# Designing a minibinder against a LysR family regulator

A surface that mixes oily patches with charged side chains poses a double problem: a binder must cover the former closely without stranding the latter away from water or a polar partner. This largely helical site, on a LysR family transcriptional regulator from Eubacteriales, set leucine, isoleucine and tyrosine beside histidine, lysine and arginine. All structures and outcomes here came from a prediction model, with no experimental check.

The target, possibly one domain of the full protein: MVKPMMTVDDVAEVLAYSKSHSYKIIERLNKELESKGYLTRPGMISRKYFYERTGLEMPPEEKGGTANEG

The starting 94-residue minibinder: SAERRRVLRGIRIVFFAIAPDLRRAGVSEADLRRGYNRAQRNARAAKSFGPSPRNEVGEQLEKMVDDFHRRGLITDAQETAAIVAIAVQVRALP

Folding the sequences together gives this model.
Amino acid sequence: MVKPMMTVDDVAEVLAYSKSHSYKIIERLNKELESKGYLTRPGMISRKYFYERTGLEMPPEEKGGTANEG
Amino acid sequence: SAERRRVLRGIRIVFFAIAPDLRRAGVSEADLRRGYNRAQRNARAAKSFGPSPRNEVGEQLEKMVDDFHRRGLITDAQETAAIVAIAVQVRALP
């Protein structure tokens, strides 16, 4: 099962951004989700929403449903 | 310096990638030009670039977008869209 939530470290790796900038991205996306009535957690963002909102393509390993133990 | 040149080029690349969205949101050409020039001026004057040149590009353009929002030129949703677009474009920089 693919992780449904991304951490700051996950986002920083995907965006090649600092943790500080990545945290700000998560914070803004969560504010958007909250405005739509969703509950959120600081420092974590829905994987589905992150890829939907950024327009980036989810890596094949995440689409295949295979957990990466690395 | 080579890092400063990379930041200045990155600001230009990312700004022109996101400018159509900001224009569509209603930001005037004059405000876009002033925001761009300020971002470039700040990067020229900076003594360091934090974690990396890429992060400085993001920082300067985020400041520009935040200023547009504070001045009521764009909505919360438009600001978030621009901040996300900046991150995606910074990721694509060489």
């Amino acid at each position: 099962m693919v992780k449904p939530m991304m951490t700051v470290d996950d986002v920083a790796e995907v965006l090649a951004y600092s943790k500080s900038h990545s945290y700000k991205i998560i914070e803004r996306l969560n504010k958007e989700l909250e405005s739509k009535g969703y509950l959120t957690r600081p420092g974590m963002i829905s994987r589905k929403y992150f890829y939907e909102r950024t327009g980036l393509e989810m890596p094949p390993e995440e689409k295949g449903g295979t957990a990466n133990e690395g | 310096s080579a890092e400063r040149r990379r930041v200045l080029r990155g600001i230009r690349i990312v700004f022109f990638a996101i400018a159509p969205d900001l224009r569509r949101a209603g930001v005037s050409e004059a405000d876009l030009r002033r925001g761009y020039n300020r971002a470039q001026r700040n990067a020229r004057a900076a003594k360091s670039f934090g974690p990396s040149p890429r992060n400085e590009v993001g920082e300067q353009l985020e400041k520009m977008v935040d200023d547009f929002h504070r001045r009521g030129l764009i909505t919360d949703a438009q600001e978030t869209a621009a901040i996300v677009a900046i991150a995606v474009q910074v990721r694509a920089l060489p």

Each mutant was compared with the parent sequence, the best design up to that point. Changes always refer to the binder.

1. E59D, in helix 3, ranked about the same as the parent sequence and was not kept. Glu59 had hydrogen-bonded to the target's His21, which the shorter aspartate only grazed. That bond alone apparently mattered little.

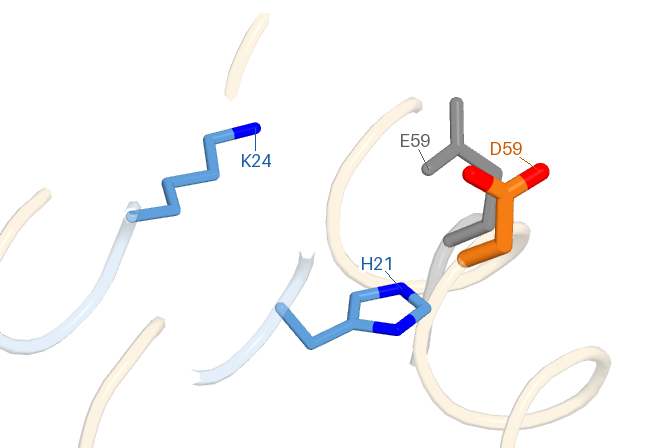
E59D near the target's His21 and Lys24, with the old side chain in gray, the new one in orange and target residues in blue. Each close-up shows one of several predicted models, with close polar atoms joined by dashes; some don't hold up in repeat predictions, and the text doesn't count them.

2. A87V, in helix 4, was predicted to bind worse. Ala87 had nestled against the target's Tyr17 and Ile25, whereas valine met Leu15 instead. New contacts formed elsewhere, but the binder's Asn55 and Glu59 lost hydrogen bonds to the target's Ser18 and His21, suggesting that the branched side chain shifted the fit.

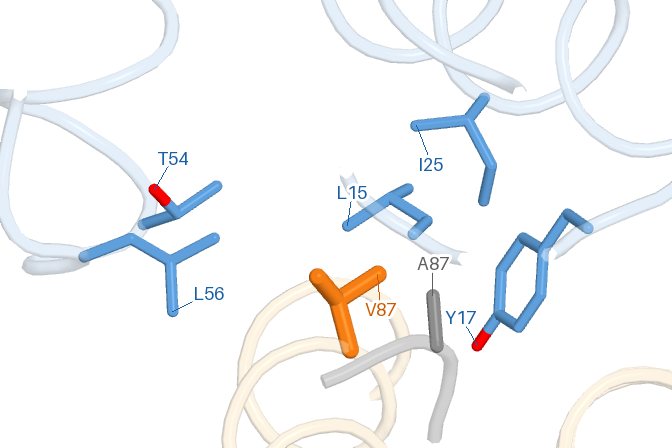
A87V among the target's Leu15, Tyr17, Ile25, Thr54 and Leu56.

3. G58W, in helix 3, ranked far worse. Tryptophan pressed against the target's Tyr17, His21 and Ile25, where glycine had made little contact, but the binder's Asn55 lost its hold on the target's Ser18. The large ring probably wedged the surfaces apart.

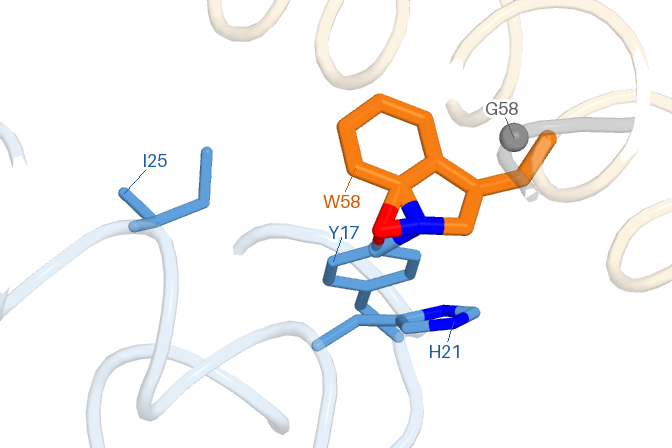
G58W with the target's Tyr17, His21 and Ile25.

4. E62Q+E79S+I83E+V90F, across helices 3 and 4, was predicted to bind far worse. No reliable complex emerged. The changes removed Glu79's salt bridge to the target's Arg28, put a charge where Ile83 had lain against that arginine, and enlarged Val90 beside the target's Tyr17. Any of these could have hurt.

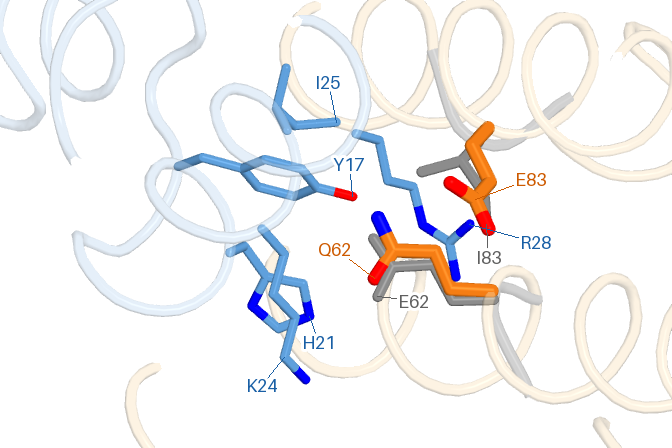
I83E and E62Q laid onto the parent sequence's pose, near the target's Tyr17, His21, Lys24 and Arg28.

5. A87S ranked far worse, and the model could not place the binder with confidence. Serine adds only a hydroxyl, but burying it against the target's Tyr17 and Ile25 would probably cost favorable contact with water. Together with valine, this suggested that position 87 needed to be both small and nonpolar.

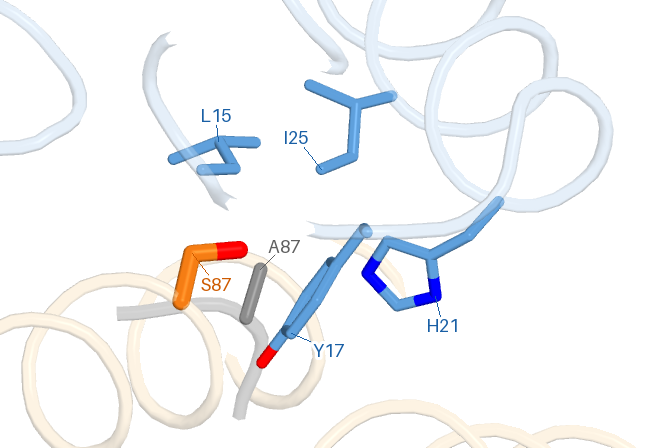
A87S beside the target's Leu15, Tyr17, His21 and Ile25.

6. With I86L, in helix 4, predicted binding was worse. Both isomers merely brushed the target's Tyr17. The binder's Glu59 lost its bond to the target's His21, but E59D had tolerated that loss, so the contacts left the result unexplained.

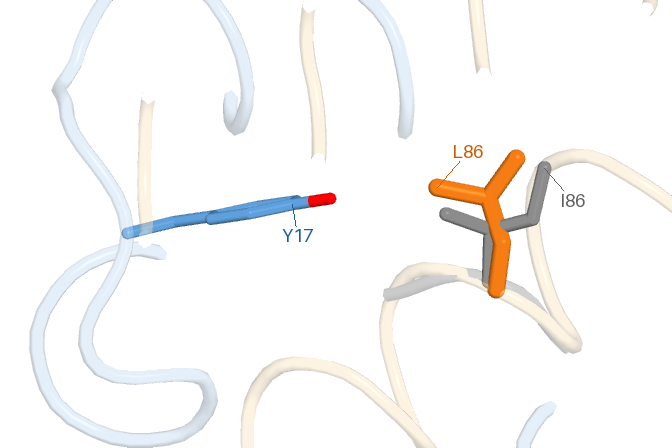
I86L next to the target's Tyr17.

7. P51M+R54Y+I83R+A87G ranked far worse and gave no dependable pose. Pro51, in a loop, had rested on the target's Ser18, while Arg54 in helix 3 hardly touched the target. Arginine at 83 may have repelled the target's Arg28, and glycine at 87 removed the methyl group facing Tyr17 and Ile25.

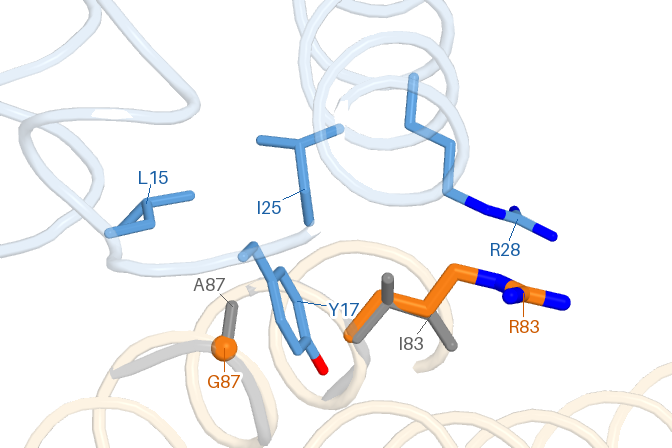
A87G and I83R laid onto the parent sequence's pose, with the target's Leu15, Tyr17, Ile25 and Arg28.

8. E59R+E62H+A77M+E79R, in helices 3 and 4, was predicted to bind far worse. Its placement was uncertain. The changes stripped acids from around the target's His21, Lys24 and Arg28, and reversed the charge of an Arg28 partner. Repulsion was plausible, though no single change was isolated.

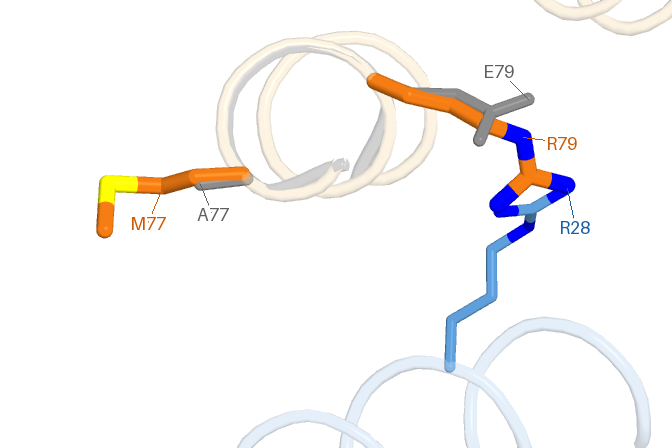
E79R and A77M laid onto the parent sequence's pose, with the target's Arg28.

9. P51N+N55W+I83F+A87W ranked far worse, with no trustworthy docking. Asn55 in helix 3 had hydrogen-bonded to the target's Ser18 and His21, a pattern tryptophan could hardly reproduce. The new rings at 83 and 87 may also have crowded helix 4 against the target.

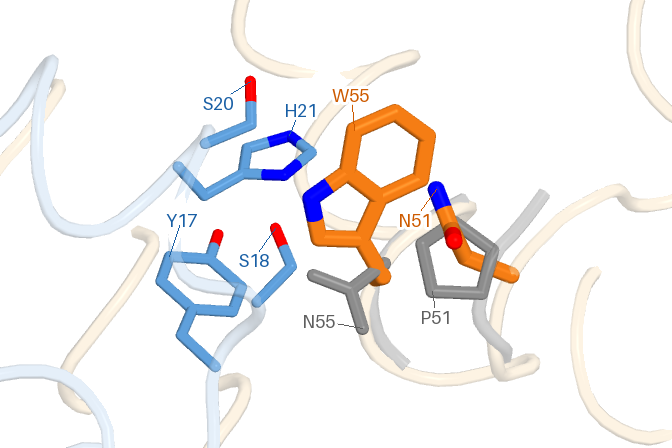
N55W and P51N laid onto the parent sequence's pose, near the target's Tyr17, Ser18, Ser20 and His21.

10. For E59Y+E62A+D66G+E79N, predicted binding was far worse, and the complex was left unresolved. Asp66 in helix 3 and Glu79 in helix 4 had both formed salt bridges with the target's Arg28. Losing them together, while adding a helix-weakening glycine, may have contributed.

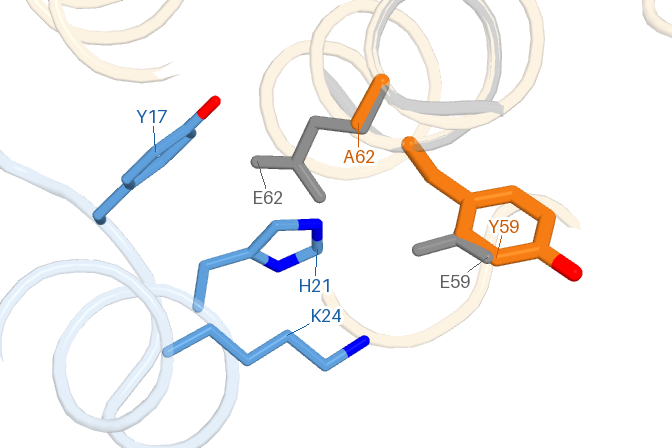
E62A and E59Y laid onto the parent sequence's pose, beside the target's Tyr17, His21 and Lys24.

11. A81D, in helix 4, was predicted to bind better and became the new parent sequence. Ala81 had scarcely reached the target's Arg53, but aspartate formed a salt bridge with it. This pairing apparently outweighed the nearby like charge of the target's Glu32.

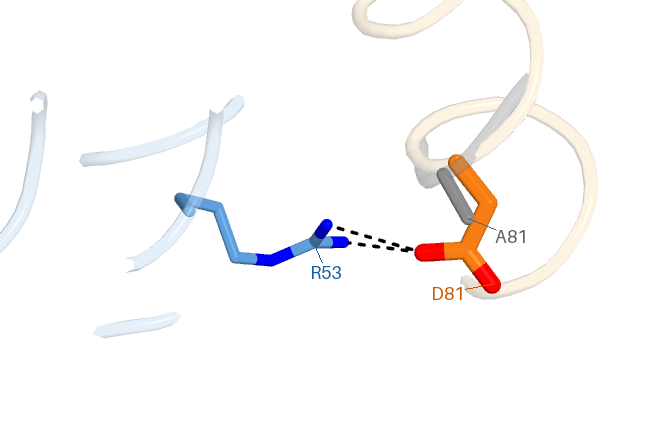
A81D facing the target's Arg53.

12. P51N+G58L+E79D+T80N ranked far worse than the new parent sequence. In helix 4, Asp79 kept the salt bridge to the target's Arg28, and Asn80 hydrogen-bonded to that arginine. Leu58 leaned on the target's Tyr17 and His21, but the binder's Asn55 lost its bonds to the Ser18 and His21 side chains. The echo of G58W pointed to bulk at 58, without proving it.

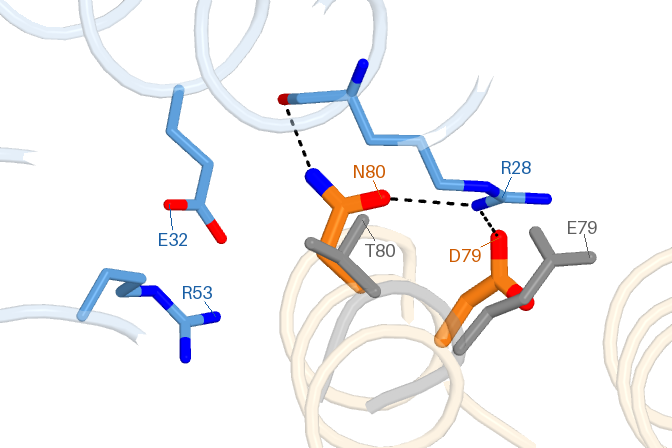
T80N and E79D with the target's Arg28, Glu32 and Arg53.

13. R12E, in helix 1, was predicted to bind worse. Neither side chain made lasting contact with the target, so the interface offered no explanation. The charge reversal may have affected the binder's own fold.

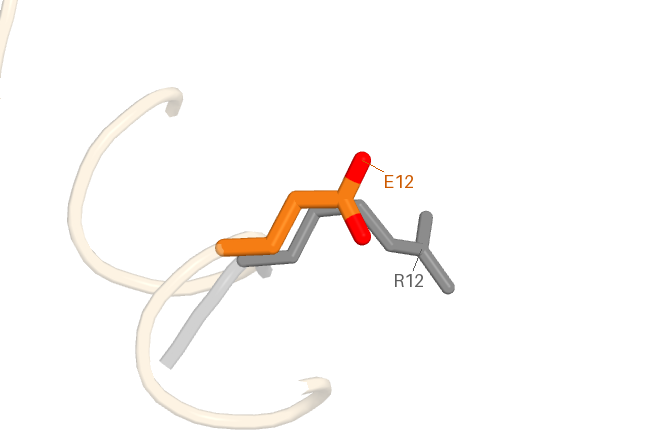
R12E, with no target residue close enough to be drawn.

14. N55Q+E59S+I83W+R91L ranked far worse. The longer Gln55 bonded to the target's backbone at Ala16 and Ser18 but gave up the side-chain bonds to Ser18 and His21, and Ser59 barely reached His21. In helix 4, Trp83 spread over the target's Lys24, Ile25 and Arg28, while Leu91 kept Leu56 but lost arginine's contact with Leu15 and its bond to the Val14 backbone. Extra packing seemed a poor trade for these polar anchors.

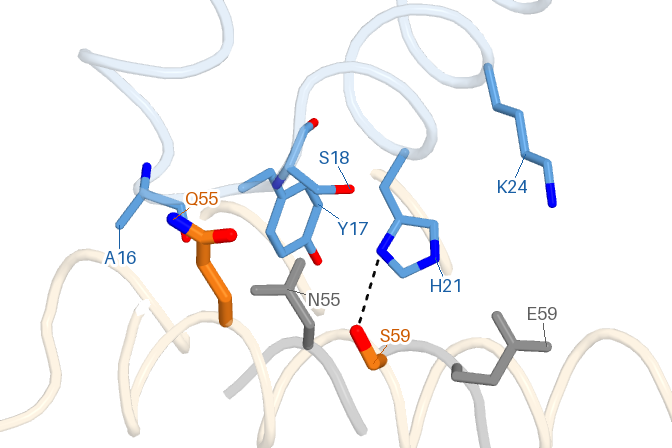
N55Q and E59S near the target's Ala16, Tyr17, Ser18, His21 and Lys24.

15. R54K+E59D+V84A+A87Y was predicted to bind far worse, and no convincing arrangement was found. E59D had been harmless alone. Likelier causes lay in helix 4, where Ala84 shortened a side chain resting on the target's Thr54, and Tyr87 brought a ring to a spot that had disfavored even valine.

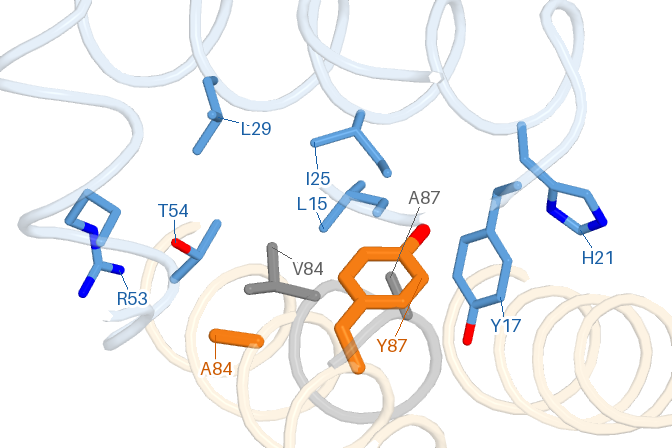
A87Y and V84A laid onto the parent sequence's pose, among the target's Leu15, Tyr17, Ile25, Arg53 and Thr54.

16. E59R+E62R+A87P+R91M ranked far worse, again without a reliable pose. Arginines replaced glutamates that had hydrogen-bonded to the target's His21 in the parent sequence. Proline probably distorted helix 4, and methionine could not supply Arg91's bond to the target's Val14 backbone.

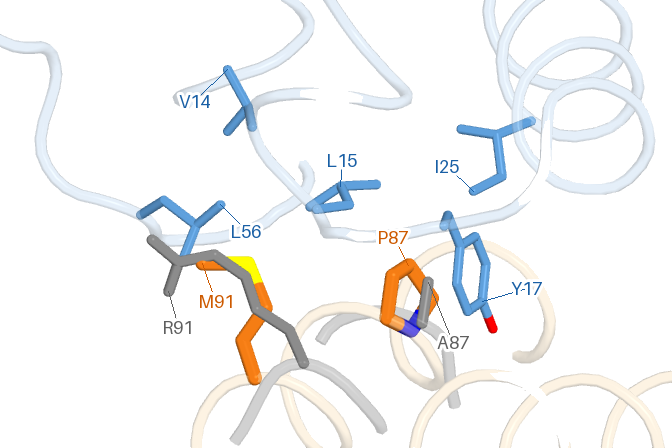
R91M and A87P laid onto the parent sequence's pose, near the target's Val14, Leu15, Tyr17, Ile25 and Leu56.

17. N37D+E59D+K63A+E79Y was predicted to bind better and was kept. Tyr79 gave up the salt bridge to the target's Arg28 but still lay against it, and hydrogen-bonded to Lys24. The binder's Asp66 now paired with that lysine, the backbone of its Asp76 bonded to Arg28, and its Thr80 left the target's Glu32. Asp59 held His21, while positions 37 (helix 2) and 63 (helix 3) stayed off the interface. Tyrosine was a plausible contributor, but the gain belonged to the set.

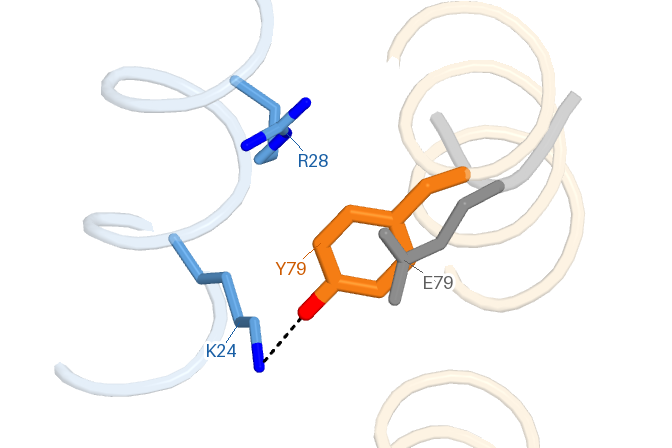
E79Y with the target's Lys24 and Arg28.

The best design overall carried N37D+E59D+K63A+E79Y+A81D. It ranked far better than the start, with a confidently predicted interface.

Its sequence: SAERRRVLRGIRIVFFAIAPDLRRAGVSEADLRRGYDRAQRNARAAKSFGPSPRNEVGDQLEAMVDDFHRRGLITDAQYTDAIVAIAVQVRALP

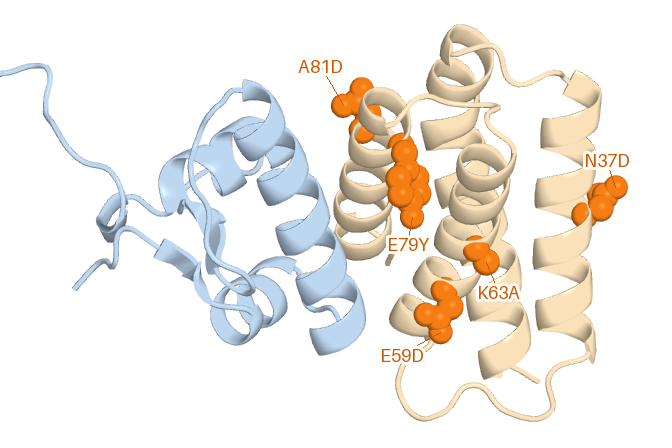
The whole final complex, with the target in pale blue, the binder in pale orange and the side chains that differ from the start as orange spheres.

## What this target wants from a binder

The predictions favored a close nonpolar fit along helix 4: alanine at 87 against the target's Tyr17 and Ile25, Val84 and Val88 on Thr54, and Val90 on Tyr17. The binder's Arg91 finished that face, lying along the target's Leu15 and Leu56 and bonding to the Val14 backbone. On helix 3, they favored Asn55 bonded to the target's Ser18 and His21, glycine at 58, and either acid at 59.

The target's basic residues were best served by acids and by side chains that could lie along them: Asp81 for Arg53, Asp66 and Tyr79 for Lys24, and Tyr79, Thr80 and Ile83 around Arg28. Of these, only Asp81 was tested alone.

The predictions disfavored bulk at 58, a larger or polar side chain at 87, leucine at 86 and glutamate at 12. Less certainly, because the changes came in groups, they argued against replacing Asn55, Ile83 or Arg91, or adding positive charge opposite the target's His21 and Arg28.